# Designing a minibinder against an SCP2 sterol-binding domain

The target is an SCP2 sterol-binding domain-containing protein from Actinomycetota.

Target sequence: MTTGTSERRRSPAAAFFDDLAGRGCEPLLKNVSGTIRFDLDDGGRVEHWSVSIDEGDVAVSHSRARADAVIRLAKSTFEGMIGGRVNAMAATLRGELVAEGDLSLMTMFQRVFPGPAGT

Starting binder sequence: SLEFIKDILFYLVLLYVQNKGKVKEEELKKAAENIAKNAGDYEEAFKILKDLYEFTKKGGFDPKEIYKYLKENHGIEFGSEEEFINYFFN

Here is the predicted structure of the unmutated complex.
């Protein structure tokens, strides 16, 4: 295992991915298939979260393997996004998020982040 | 739908930043293909994406100007300007 110690304690990021994987089918991703990897920089130490989606069925691992899309950002920025304090599009415009590969996976995945949609 | 427009706008933002503001038509076409595969109509996605790119290329990603542009040029109705800004940018 090449990932960190998130297995032994649950940071907000780890809790997010564990909850996502535990939902079974995620309705907001039901028409989404592909692998998106988040590389979260935590003070120079990079955590890898590989999210495999098969028509909404989510599996999560710490694989560094090639993914259809790779998203790189600070762990604190990611935790702001999942906490509803940071908008993903705004963070990208500020240069805080970099994406490679199939960008449609990121545009669809961000749907699961909390936000003021319709509220 | 709001999700469709948000997909288009965020895809454009990702491309714009990735390509340092100089997005080729080939990339816009591929973006539209990917959006249509998962969320909609290729022709509509490409038209909105290309028009938004030309608009933002000149004036950047000012939320108020994008709201006005989408409403006036694509007939896309949202709630208030504040609701649009919160949904897309906050």
């Amino acid at each position: 295992m090449t990932t960190g110690t998130s297995e032994r304690r649950r940071s907000p990021a780890a809790a997010f991915f564990d909850d996502l994987a535990g939902r079974g089918c995620e309705p907001l991703l039901k028409n989404v298939s592909g692998t998106i990897r988040f590389d979260l920089d935590d003070g120079g130490r990079v955590e890898h979260w590989s999210v495999s989606i098969d028509e909404g069925d989510v599996a999560v691992s710490h694989s560094r393997a090639r993914a259809d899309a790779v998203i790189r950002l600070a762990k604190s920025t990611f935790e702001g996004m999942i906490g509803g304090r940071v908008n993903a599009m705004a963070a990208t415009l500020r240069g805080e998020l970099v994406a490679e590969g199939d960008l449609s996976l990121m545009t669809m995945f961000q749907r699961v982040f909390p936000g003021p949609a319709g509220t | 739908s709001l999700e469709f427009i948000k997909d288009i706008l965020f895809y454009l933002v990702l491309l714009y930043v990735q390509n340092k503001g100089k997005v080729k038509e080939e990339e816009l076409k591929k973006a539209a293909e990917n959006i249509a595969k998962n969320a909609g109509d290729y022709e509509e996605a490409f038209k909105i994406l290309k028009d938004l790119y030309e608009f933002t290329k000149k004036g950047g990603f000012d939320p108020k100007e994008i709201y006005k542009y989408l409403k006036e040029n694509h007939g896309i109705e949202f709630g208030s300007e504040e609701e649009f800004i919160n949904y897309f940018f906050n």

Every structure and binding outcome here comes from computation rather than experiment.

## Helix 1 and the loop at position 61

In the L9S+V13W+L15G mutant, the binder's predicted hold on the target is far weaker. All three positions lie on binder helix 1, where L9 rests on target M89, V13 on target M89, T92 and L93, and L15 on target L103. The mutant yields no reliable model of the complex. Lost nonpolar surface or an oversized tryptophan could be responsible, but the replacements cannot be separated.

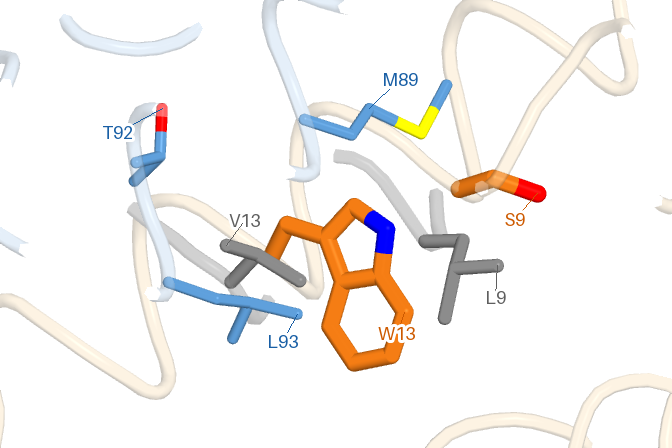
V13W and L9S beside target M89, T92 and L93, with old side chains in gray, new ones in orange and target residues in blue. Dashes in these pictures mark polar contacts in a single prediction; the text goes by what most predictions agree on, which may be fewer bonds.

Of the two, the starting design and its L9W mutant, the better predicted binder is the starting design. Tryptophan still meets target M89, but binder F89 loses that methionine to binder F88, and binder Y87 gains a backbone hydrogen bond to target N87. The large ring probably disturbs how helix 5 sits.

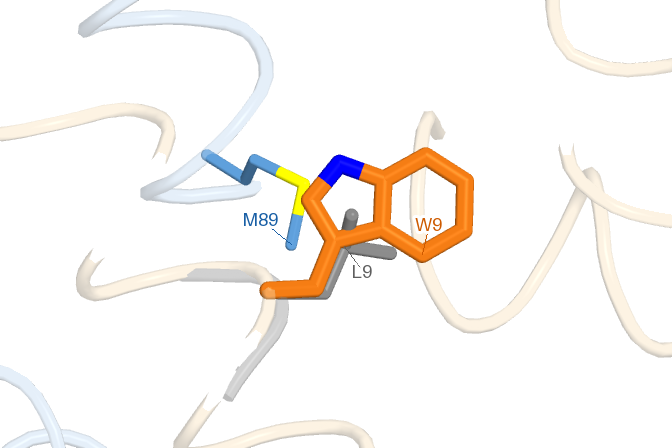
L9W beside target M89.

Y11H is worth a look, because it barely moves predicted binding. Like tyrosine, histidine lies against target L103, S104 and T107, and it adds a hydrogen bond to T107. Either ring appears adequate for this partly polar patch, and the starting design stays.

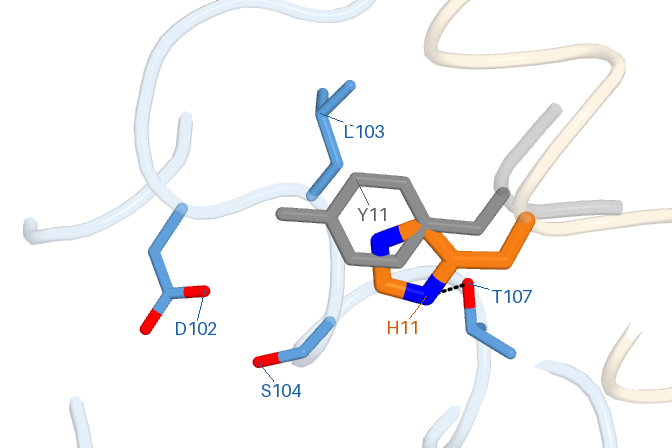
Y11H with target D102, L103, S104 and T107.

Given F61Y, the mutant is expected to fall short of the starting design. This loop residue leans on target L93 with either side chain, so the contacts do not explain the loss. The added hydroxyl may be poorly suited to a nonpolar neighbor.

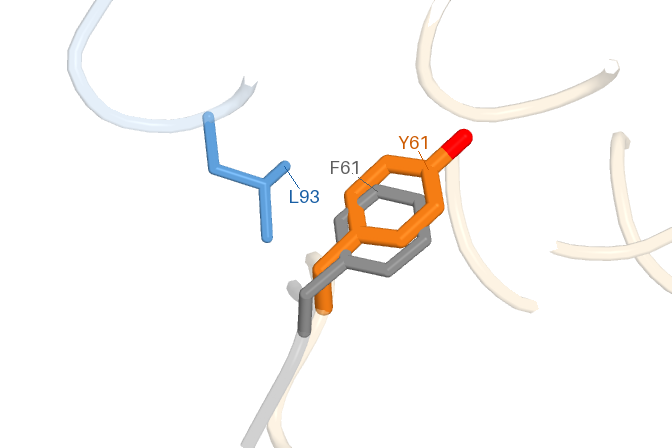
F61Y beside target L93.

The L14K change seems to hurt badly in the predictions. Leucine on helix 1 nestles against target L103 and M106, whereas lysine leaves no dependable bound structure. Burying a charge among these hydrophobic side chains is the likely cost.

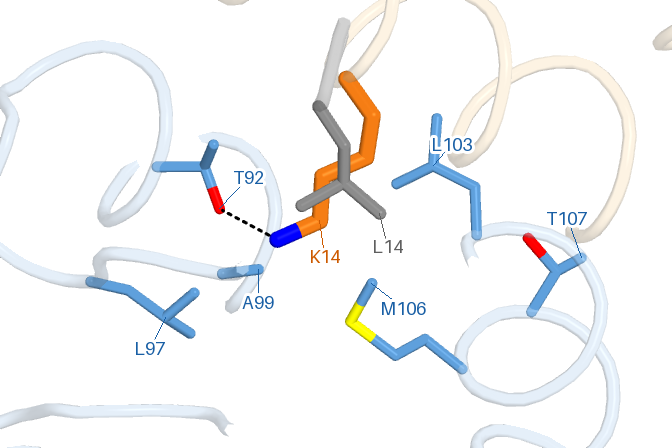
L14K among target T92, L97, A99, L103, M106 and T107.

## The central helix and its surroundings

In the F10W+N34Y+N86I mutant, the modelled hold on the target is much weaker. F10 sits among target A88, M89, M106, T107 and Q110. Tryptophan keeps most of these, reaches target T92 and hydrogen-bonds to the M106 backbone, but neither it nor binder L14 now packs against M106. Y34 on helix 2 settles on target S104 and M108, and I86 on helix 5 on target P116, where the asparagines made only glancing contact. Disturbed central packing may outweigh these additions, though no replacement is tested alone.

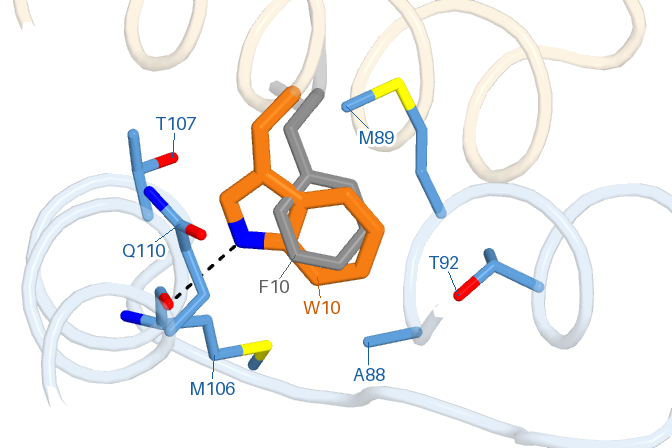
F10W among target A88, M89, T92, M106, T107 and Q110.

Between the V17G+E27D+E33K+N90Q mutant and the starting design, neither is the clearly better predicted binder. Glycine gives up the contact of V17 with target T92. Binder positions 27 and 33 have no lasting target contact, and Q90, like N90, only grazes target N87. Elsewhere, binder K30 gains a salt bridge to target D102 while binder N38 leaves target M108. Gains and losses may cancel, and the mutant is not kept.

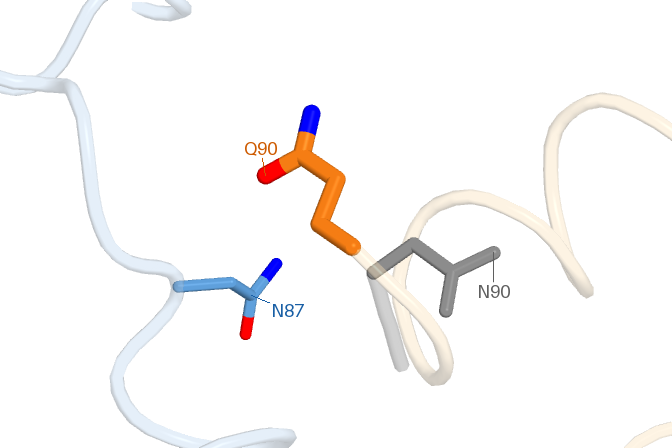
N90Q near target N87, with the old binder laid onto the new pose.

K6Q+F61L+F89Q is instructive, because it impairs predicted binding. Position 6 loses a faint contact with target M89 and Q110, while L61 still touches target L93. On helix 5, binder F89 covers target M89, but glutamine merely brushes target A90 and R94. Binder Y87 and F88 take up contact with the methionine. Losing aromatic side chains from this hydrophobic patch is a plausible cause, though the blame cannot be assigned.

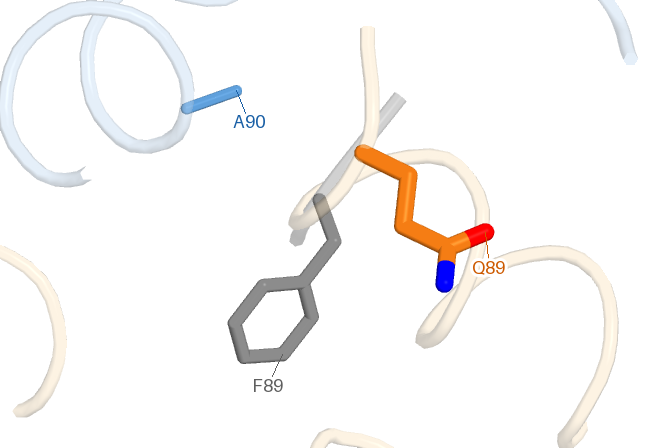
F89Q near target A90, with the old binder laid onto the new pose.

Given Y69L, the mutant is expected to surpass the starting design, and it becomes the best design so far. Neither side chain at this helix 4 position holds a contact with the target. Yet binder D7 now packs against target T107, binder Q18 against target L103, and binder N34 against target S104. The effect is presumably indirect, perhaps through how the binder's helices fit together.

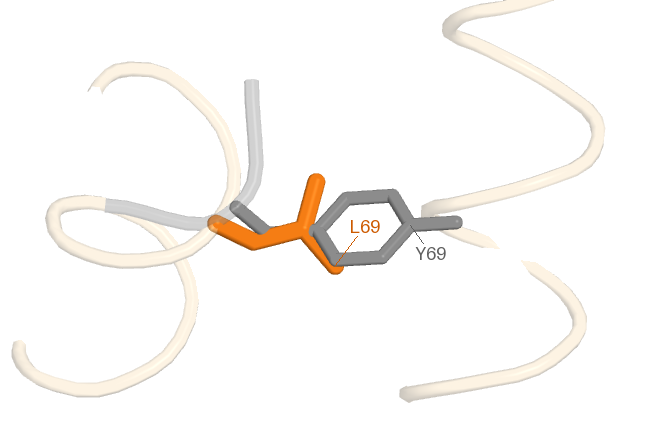
Y69L, with no target residue close enough to be drawn.

## Helix 1 against target residues 92 to 111

The F4R+L14F+N34H change seems to hurt predicted binding relative to the Y69L design. Position 4 stays clear of the target, and H34 retains the contact with target S104. F14 keeps target L103 and M106 and extends to target T92 and A99, but binder F10 loses target M106 and T107. The larger ring may be crowding its neighbor.

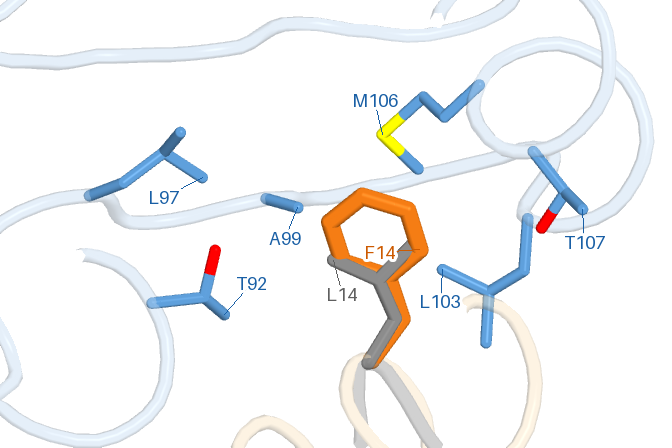
L14F among target T92, L97, A99, L103, M106 and T107.

In the L14V mutant, the computed hold on the target is far weaker. Valine still touches target L103 but no longer reaches M106. Hydrophobicity alone appears insufficient, since the shorter side chain probably leaves a gap. Its branching near the backbone also suits a helix less well.

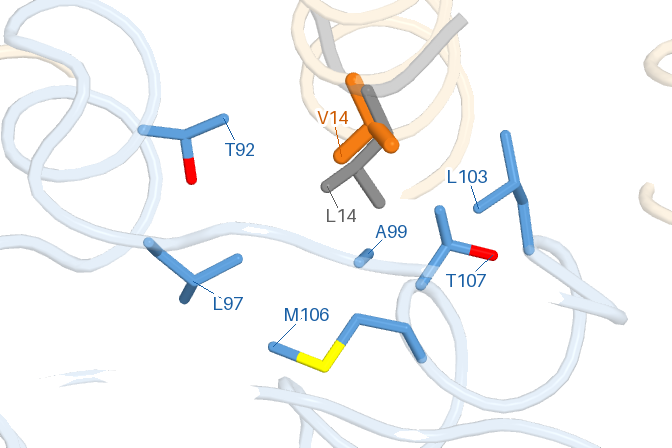
L14V among target T92, L97, A99, L103, M106 and T107.

Between Y11H, now made on the Y69L background, and the best design so far, neither has a clear predicted advantage. Histidine again preserves the contacts with target L103, S104 and T107 and hydrogen-bonds to T107. An extra hydrogen bond need not pay, since polar groups give up water to form it. Y11 stays.

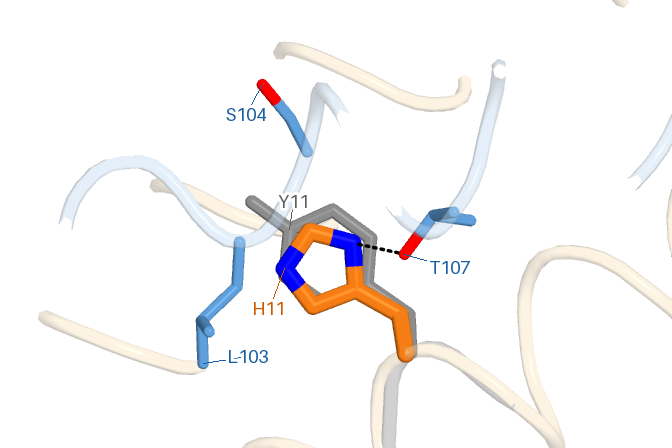
Y11H with target L103, S104 and T107.

D7M+K20G+E33K deserves attention, because it improves predicted binding, and all three replacements are carried forward. On helix 1, D7 touches target T107 and forms a salt bridge with target R111. Methionine gives up the bridge, keeps T107 and adds target M108. Loop position 20 and helix 2 position 33 have no persistent target contact. Nonpolar packing at position 7 is thus the most direct explanation, although it is not isolated.

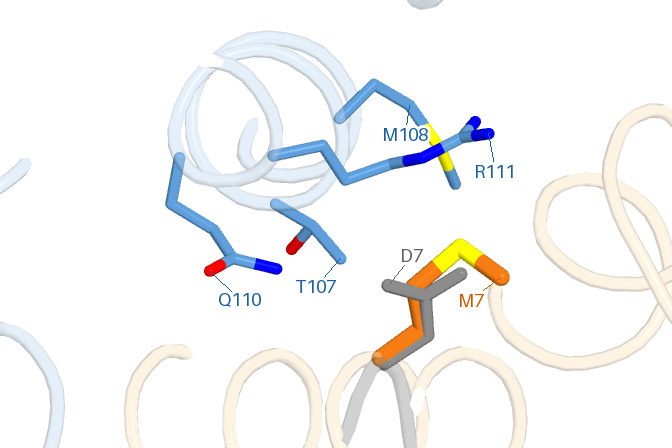
D7M with target T107, M108, Q110 and R111.

Given L14F alone, the mutant is expected to fall short of the best design so far. The ring adds target T92, L97 and A99 to the partners of leucine, but binder F10 again loses target M106, and binder Q18 leaves target L103. This supports the crowding explanation. Together with the lysine and valine results, it suggests a site that wants a nonpolar side chain of leucine's size.

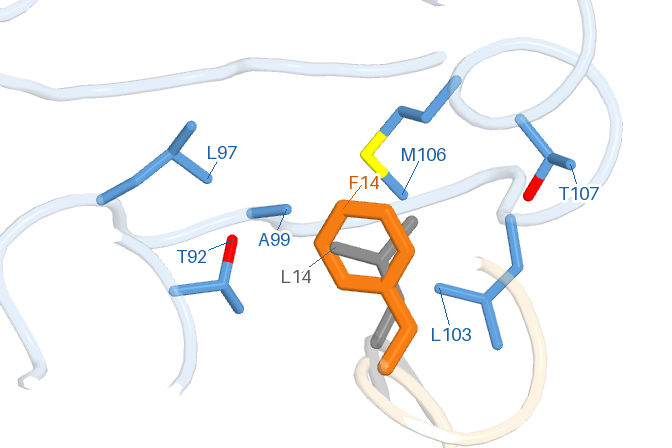
L14F among target T92, L97, A99, L103, M106 and T107.

The L9F+Y11N+Q18N change seems to hurt greatly in the model. F9 presses on target M89, which L9 only skims in the best design so far. N11 keeps target T107 but loses L103 and S104, and N18 trades target L103 for packing and a hydrogen bond with target A99. Binder M7 also loses target T107 and M108, and binder L14 loses target L103. Helix 1 appears to be seated less well, though no single replacement can be blamed.

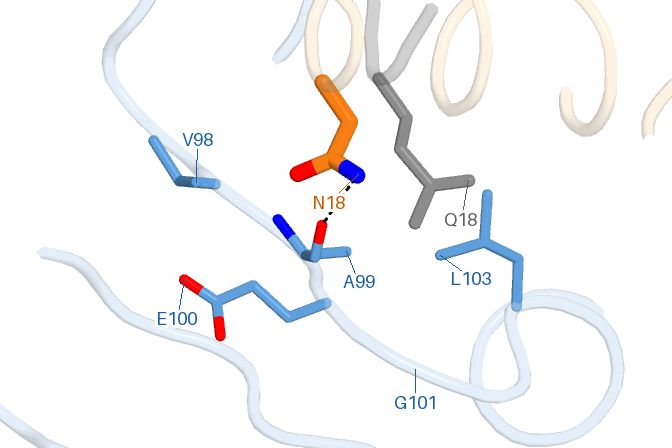
Q18N with target V98, A99, E100, G101 and L103.

## The start of helix 1 and the face of helix 2

In the K6D mutant, the predicted hold on the target is essentially unchanged. Lysine lies against target Q110, which aspartate scarcely reaches, and binder E3 gains a salt bridge with target R111. Tolerance of a charge reversal suggests that position 6 is peripheral. K6 is retained.

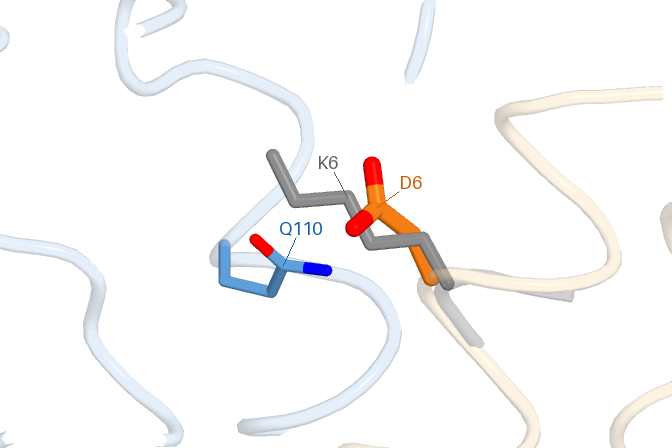
K6D beside target Q110.

Of the two, the L2K+M7L+G20K+N34D mutant and the best design so far, the better predicted binder is the mutant, which takes over. L7 keeps target T107 and M108 and adds packing against target R111. Positions 2 and 20 remain out of steady contact, with the original K20 restored. D34 still touches target S104 but lies near the like charge of target D102. Binder K30 pairs with D102, possibly easing that repulsion, and binder E3 pairs with R111. Both salt bridges have appeared before without a net gain, so leucine's fit may matter, but the credit belongs to the set.

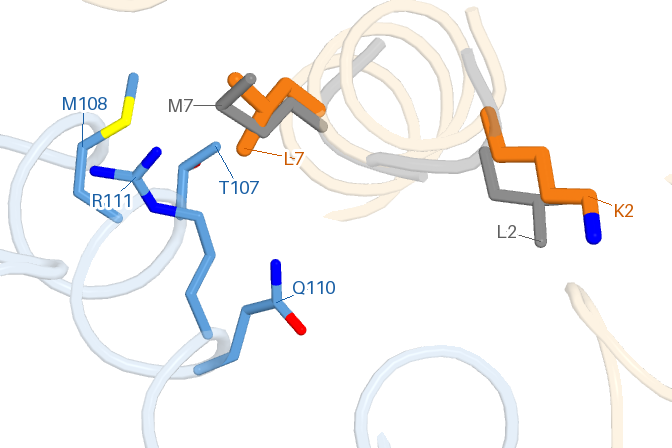
M7L and L2K, shown with target T107, M108, Q110 and R111.

L7H+V13L+D34Q+F61K is worth examining, because it severely impairs predicted binding. H7 hydrogen-bonds to target T107 and R111, Q34 hydrogen-bonds to target S104, and L13 keeps valine's partners. However, K61 abandons target L93, binder V17 loses target T92, binder Q18 loses its hydrogen bond to target A99, and binder K30 parts from target D102. The new hydrogen bonds apparently cannot offset these losses, though the individual effects are unknown. The mutant is discarded.

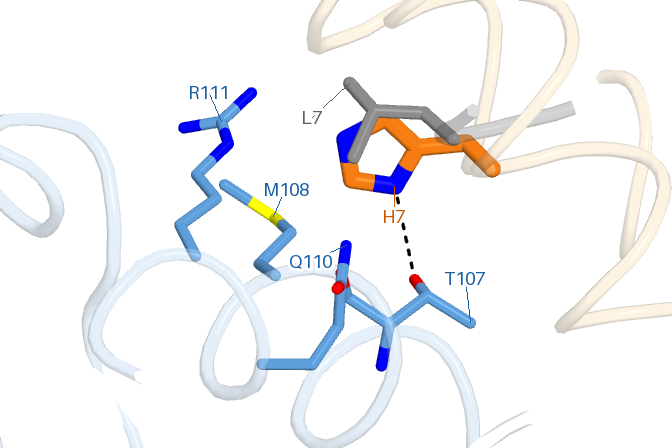
L7H with target T107, M108, Q110 and R111.

## What the target wants from a binder

The overall best design carries L2K+D7L+E33K+N34D+Y69L relative to the start. It is predicted to bind far better than the starting design, and its interface is modelled with confidence.

Final binder sequence: SKEFIKLILFYLVLLYVQNKGKVKEEELKKAAKDIAKNAGDYEEAFKILKDLYEFTKKGGFDPKEIYKLLKENHGIEFGSEEEFINYFFN

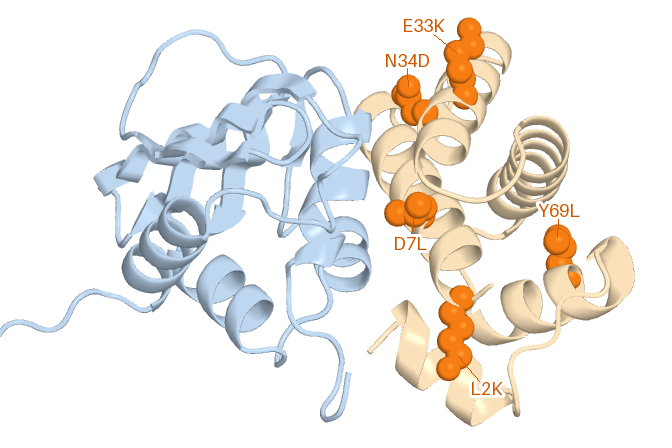
The final complex, with the target in pale blue, the binder in pale orange and side chains that differ from the start as orange spheres.

The predictions favor a closely fitted hydrophobic face on binder helix 1. F10 lies among target A88, M89, M106, T107 and Q110, V13 covers target M89, T92 and L93, and L14 spans target L103 and M106. Position 14 is the clearest case, preferring leucine to shorter, bulkier or charged alternatives. Position 11 accepts a tyrosine or histidine ring. The improved combinations put methionine or leucine at position 7, against target T107 and M108.

Around this core, the predictions favor keeping binder F61 on target L93 and binder F89 on target M89, with leucine at position 69 away from the interface. Polar residues suit the rim, where binder E3 pairs with target R111, binder K30 with target D102, and binder Q18 with the target A99 backbone, although none is shown to help alone.

The models argue against tryptophan at position 9, tyrosine at position 61, and trading established nonpolar packing for extra hydrogen bonds or bulk.